Side-chain swaps in a nanobody against a Fibrobacter YARHG domain

The target was a YARHG domain-containing protein from Fibrobacter, possibly a single domain of it: MLEKLSTVELSYEDLKSYSKDEKRILRNAIFAKHGYIFKSEDLKNYFGQFAWYAPKYSDINDQLNPIEKRNVGVLKILEE

The starting nanobody (VHH), numbered sequentially along the chain like the target: QVQLQESGGGLVAAGGSLRLSCAASGNNISFYTMGWYRQAPGKERELVASIASDGTTNYADSVKGRFTISRDNAKNTVYLAMASLKPEDTAVYYCAAQAIILALSRRFIAETNNYWGQGTQVTVSS

This is the structural model for those sequences.
Amino acid sequence: MLEKLSTVELSYEDLKSYSKDEKRILRNAIFAKHGYIFKSEDLKNYFGQFAWYAPKYSDINDQLNPIEKRNVGVLKILEE
Amino acid sequence: QVQLQESGGGLVAAGGSLRLSCAASGNNISFYTMGWYRQAPGKERELVASIASDGTTNYADSVKGRFTISRDNAKNTVYLAMASLKPEDTAVYYCAAQAIILALSRRFIAETNNYWGQGTQVTVSS
């Protein structure tokens, strides 16, 4: 799933069965993959448990590919 | 990381009921698939019940119809309601948490990557 977040345009059908909190985690996993430094304590604590998470940057928007940008947008809409 | 503390264990007669609680701290249980395992003396730890963040549940065949897992995300707590208890249910019961990103299949897969509580003893007398 982590790889798909960066390589596959995820549809409404792909994502509708996930809970609101699952979608929030999926969306923020894209940021975590790029070394985003989270401000919220729950996301810091959650992603900090993974060895692959290496916080480095306060802004990663220029690092997102077009697929990732679309997936972030879809997940954000579906979380509301 | 998440920290887990079980409570509600004890001695109960066969046919009786108990409710176990697992209080979580350090993160929201909504980010985890939660579960109950048990380990009887001389046996391996086995999955008893699991509940995904969307409420999907799974049960071991030996407890279906007798045990109910539930979660209260507002209290950051998971419960195991145990009814019709048998001597074979005697074990240490452990609360476990597995991060969603590791198990997006909505199964609580037996893995070494679980966070574990300290355990609570349940003893069912015949």

Every structure here, and every gain, loss or lack of change, is a computed estimate and not a measurement.

The first mutant was I100F, in CDR3. The old isoleucine had no assignable contacts, because the starting nanobody could not be placed reliably on the target. The mutant ranked better and became the reference. F100 sat against target Y18, E22, I25 and L26, with a backbone hydrogen bond to target Y46. A flat, nonpolar ring probably covered this largely hydrophobic patch well enough to anchor the loop.

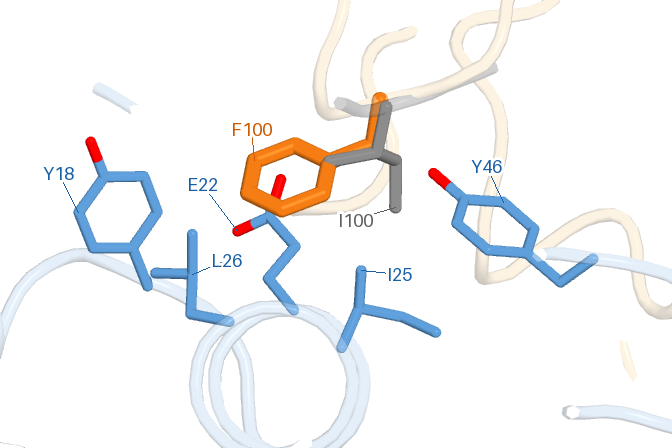
I100F with target Y18, E22, I25, L26 and Y46, showing the old side chain in gray, the new one in orange and the target's residues in blue. Each close-up shows one of several predicted models, with close polar atoms joined by dashes; a bond that most other predictions lack is treated as absent in the text.

F31Y+A99D+L102F came next. In CDR1, F31 had touched target D21, I25, D42 and Y46, while in CDR3, A99 lay against target Y46 and F50, and L102 against F50. The calculation strongly disfavored this mutant and gave it no dependable placement. Burying a charged aspartate against aromatic rings may have been costly, though either enlarged neighbor could also have been responsible.

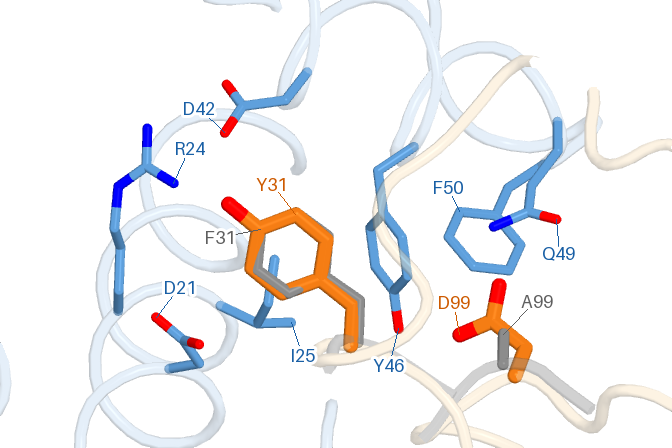
F31Y and A99D laid onto the earlier design's pose, with target D21, R24, I25, D42, Y46, Q49 and F50.

I101V shortened a CDR3 side chain that had reached target L2, I25 and F50. The modelled interface deteriorated. Valine kept F50 and the backbone hydrogen bond to target Y46 but lost L2 and I25. Binder L104 picked up target M1, while binder F31 and R106 each gave up a hydrogen bond and R106 left target Y18. Valine was probably too short to span this nonpolar site.

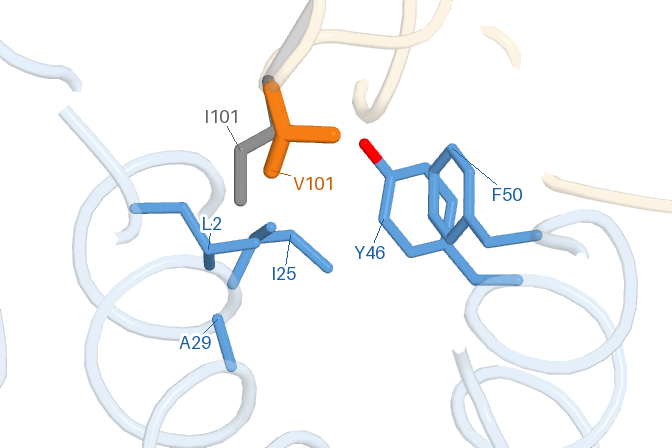
I101V with target L2, I25, A29, Y46 and F50.

F100I+F108L+T112G replaced the ring that lay on target Y18, E22, I25 and L26, along with two CDR3 residues that had no steady contact. The result was a large predicted loss, and the docking became uncertain again. Since isoleucine at 100 had also left the starting design unsettled, removing the ring was the likeliest cause.

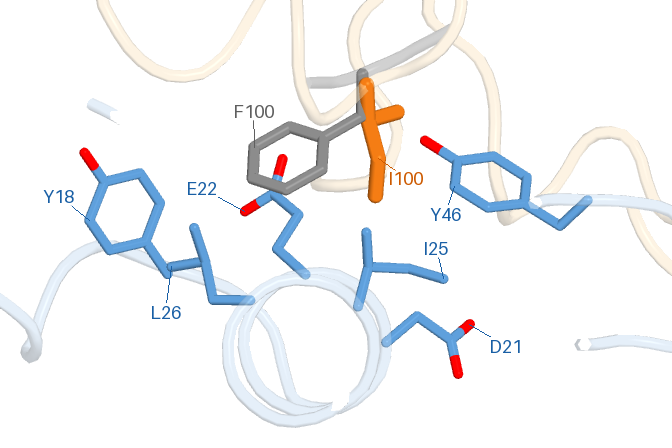
F100I with target Y18, D21, E22, I25, L26 and Y46.

A99P+I101L changed the residues on either side of F100. The alanine had touched target Y46 and F50, and the isoleucine target L2, I25 and F50. This pair was predicted to boost binding and became the reference. P99 added target Q49, and L101 traded L2 for side-chain contact with Y46, although binder F31 and R106 each lost a hydrogen bond. Proline may have stiffened the loop, and leucine's more distant branch point may have suited the aromatic surface, but their effects were not separated.

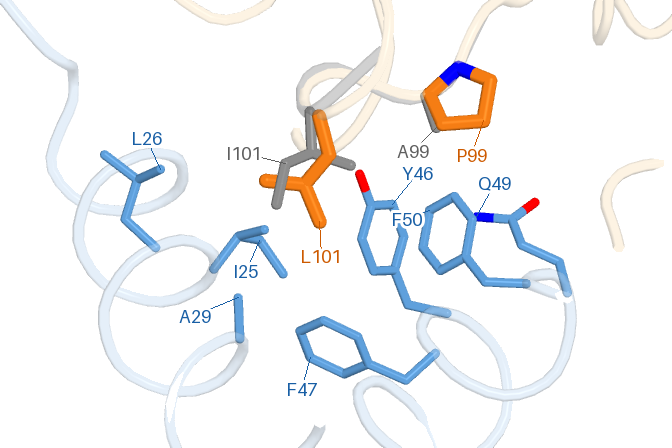
I101L and A99P with target I25, L26, A29, Y46, F47, Q49 and F50.

I109P+E111G+N113F altered three CDR3 positions with no steady hold on the target. The modelled interface improved, and all three swaps were carried forward. The new residues made no lasting contact either, but binder L101 now reached target F47. The effect was presumably indirect, through loop shape or the removal of a negative charge.

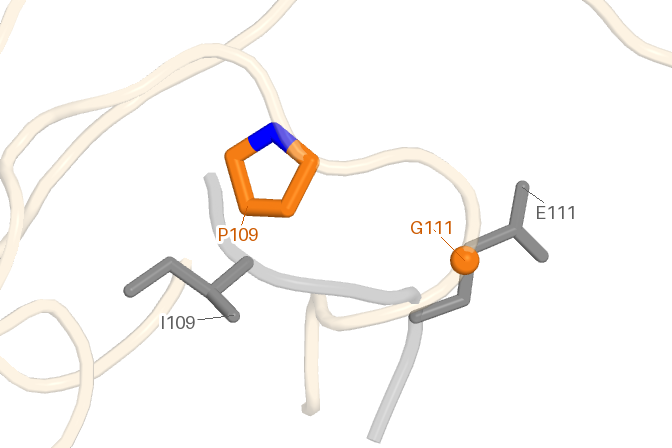
I109P and E111G, with no target residue close enough to be drawn.

In S53R+F100H, the CDR2 serine had been hydrogen-bonded to target E22, and the phenylalanine had covered target Y18, E22, I25 and L26. The mutant ranked far worse, with no trustworthy binding mode. Arginine could in principle pair with E22, but it may have been too bulky where serine fitted. Histidine also offered a smaller, more polar ring to a greasy patch.

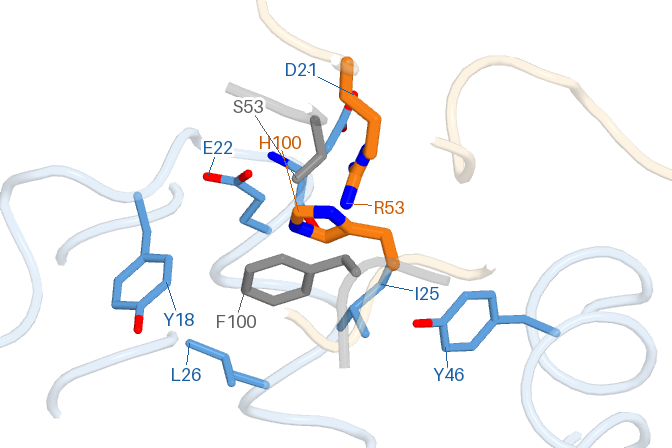
F100H and S53R with target Y18, D21, E22, I25, L26 and Y46.

G26T+F31M+Y32W reworked CDR1. G26 had only grazed target N45, F31 had rested on target D21, I25, D42 and Y46, and Y32 had touched target Y46 and hydrogen-bonded to Q49. Predicted binding fell sharply, and the complex could not be modelled reliably. Losing the F31 ring, the Y32 hydroxyl or the glycine's backbone freedom could each have contributed.

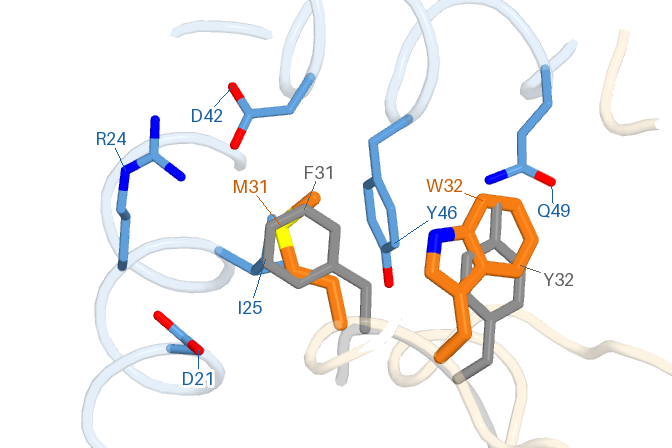
F31M and Y32W with target D21, R24, I25, D42, Y46 and Q49.

L101I+L104F+R106D stayed within CDR3. L101 had contacted target I25, Y46, F47 and F50, L104 had no steady partner, and R106 had formed a salt bridge with target E22. The modelled interface deteriorated badly. I101 regained L2 but lost side-chain contact with Y46 and F47, D106 made no lasting contact, and binder Y32 eased away from target Q49. F104 did reach target M1, Y18 and L26, and binder F31 recovered its backbone hydrogen bond, so added contacts were no guarantee of a gain. The charge reversal near E22 and the return to isoleucine were both plausible causes.

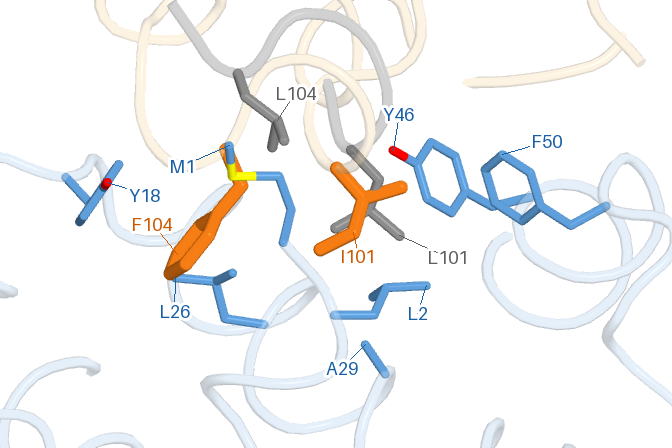
L101I and L104F with target M1, L2, Y18, L26, A29, Y46 and F50.

N27I+P99D replaced a CDR1 asparagine lying against target N45 and Y46, and the proline against target Y46, Q49 and F50. It was heavily disfavored by the calculation, which found no settled docking. This was the second such result with aspartate at 99, suggesting that the site prefers a nonpolar residue, although both cases involved other swaps.

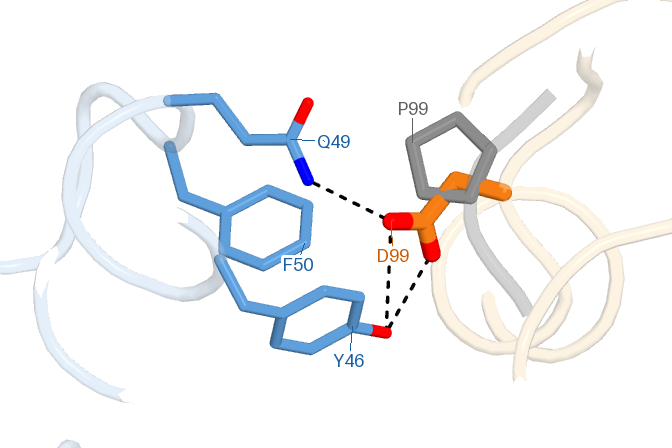
P99D with target Y46, Q49 and F50.

N27M+R106M put methionine in place of the asparagine beside target N45 and Y46 and the arginine paired with target E22. A large predicted loss followed. Neither methionine held on to the target, and binder Y32 again lost its close fit against Q49. Two polar residues had apparently given up useful contacts with nothing in return.

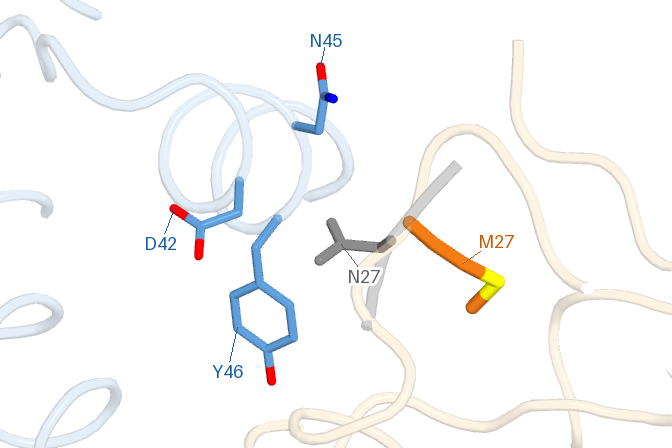
N27M with target D42, N45 and Y46.

D54S+Q98L+F108L combined a CDR2 swap with two in CDR3. D54 had made a backbone hydrogen bond to target E22 while holding its own negative charge close by, and Q98 and F108 had no steady contacts. The mutant ranked better and became the reference. S54 kept the hydrogen bond without the like charge, both leucines stayed off the target, and binder L104 gained target M1. Relief of charge repulsion was the simplest explanation, though D54S was not tested alone.

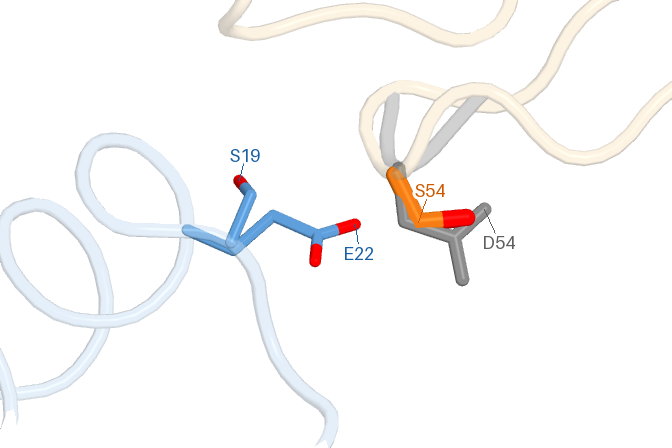
D54S with target S19 and E22.

F100W+L101Y enlarged two central residues, which between them had covered target Y18, E22, I25, L26, Y46, F47 and F50. It was predicted to diminish binding greatly, and the nanobody no longer had a well-defined position. One or both of the larger rings probably overfilled a site that was already snug.

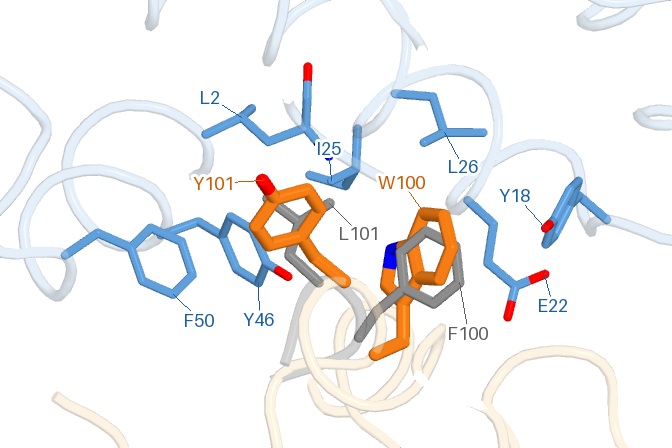
F100W and L101Y with target L2, Y18, E22, I25, L26, Y46 and F50.

N27R+F31T changed the asparagine touching target Y46 and the ring lying across target D21, I25, D42 and Y46. The calculation disfavored it by a wide margin. R27 hydrogen-bonded to target Q49 and the N45 backbone, and T31 made a backbone hydrogen bond to Y46. However, T31 no longer reached D42, and binder P99 lost Y46. The new polar bonds, which compete with water, may have been poor compensation for the surface the ring had buried.

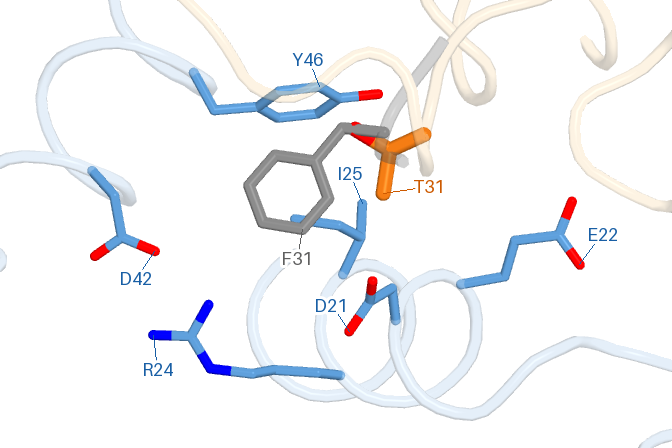
F31T with target D21, E22, R24, I25, D42 and Y46.

S54D+N58K+F100I restored two starting residues and changed CDR2 N58, which had no steady contact. S54 had been hydrogen-bonded through its backbone to target E22, and F100 had spanned target Y18, E22, I25 and L26. This mutant ranked far worse. D54 lost that bond and brought back the like charge, K58 found no partner, and I100 missed Y18 and L26. Binder L104 reached L26, but L101 lost side-chain contact with target I25 and Y46, and binder S30 lost its hydrogen bond to target D21. Both reversions probably contributed.

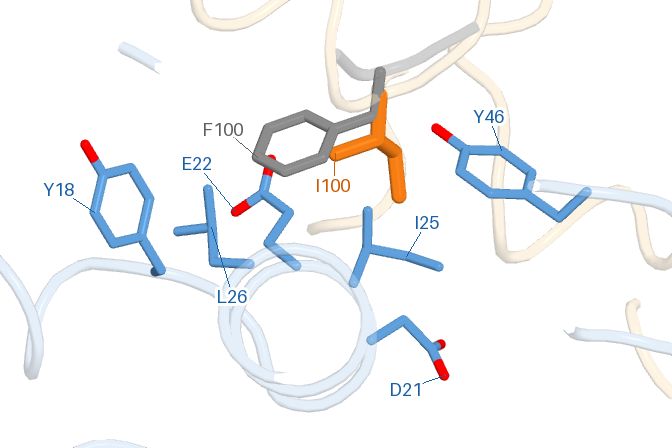
F100I with target Y18, D21, E22, I25, L26 and Y46.

N27Y+L101Q+Y115F touched both CDR1 and CDR3. N27 had lain against target Y46, L101 against target I25, Y46, F47 and F50, and Y115 had hydrogen-bonded to target Q49. The modelled interface deteriorated steeply. Y27 only brushed target N45, Q101 kept just a hydrogen bond to Y46, and F115 touched Q49 without a hydroxyl to bond with. Binder G26 gained a backbone bond to N45, but binder Y32, L102 and L104 all lost contacts. A polar amide in the hydrophobic site at 101 was probably the main cost.

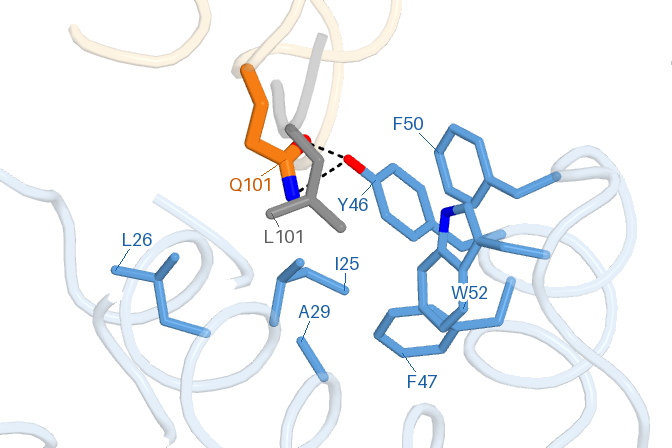
L101Q with target I25, L26, A29, Y46, F47, F50 and W52.

The best design overall carried D54S+Q98L+A99P+F100's ring from the first mutant, together with I101L+F108L+I109P+E111G+N113F. It ranked far better than the start and had a confidently modelled interface.

Its sequence: QVQLQESGGGLVAAGGSLRLSCAASGNNISFYTMGWYRQAPGKERELVASIASSGTTNYADSVKGRFTISRDNAKNTVYLAMASLKPEDTAVYYCAALPFLLALSRRLPAGTFNYWGQGTQVTVSS

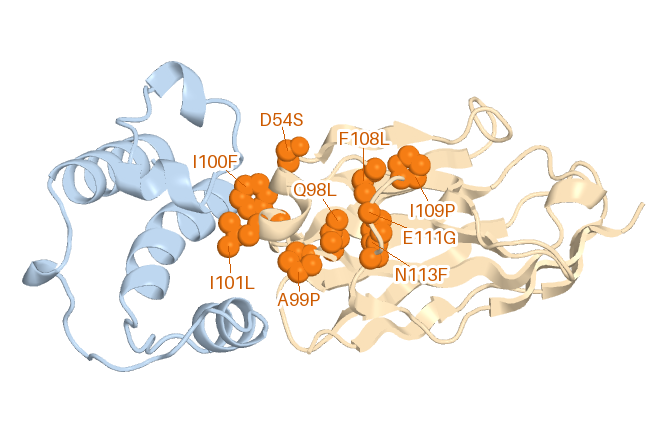
The whole final complex, with the target in pale blue, the binder in pale orange and the side chains that differ from the start as orange spheres.

For this target, the predictions favored a well-fitted hydrophobic CDR3 core. That meant phenylalanine at binder 100 against target Y18, E22, I25 and L26, and leucine at 101 against target I25, Y46, F47 and F50, both with backbone hydrogen bonds to Y46. A compact nonpolar residue at 99 and leucines at 102 and 104 completed the patch. In CDR1, the favored designs kept N27 and the rings of F31 and Y32 around target Y46. At the rim, they used hydrogen bonds from binder S30 to target D21, from S53 and S54 to target E22, and from Y32 and Y115 to target Q49. They also kept binder R106, although its salt bridge to E22 was not among the final model's contacts.

The calculation disfavored mutants with acidic residues at binder 54, 99 or 106, with smaller, bulkier or polar replacements at 100 and 101, or with substitutes for N27 or F31. Only I100F and I101V were tested singly, so the other preferences remain inferences from combined swaps.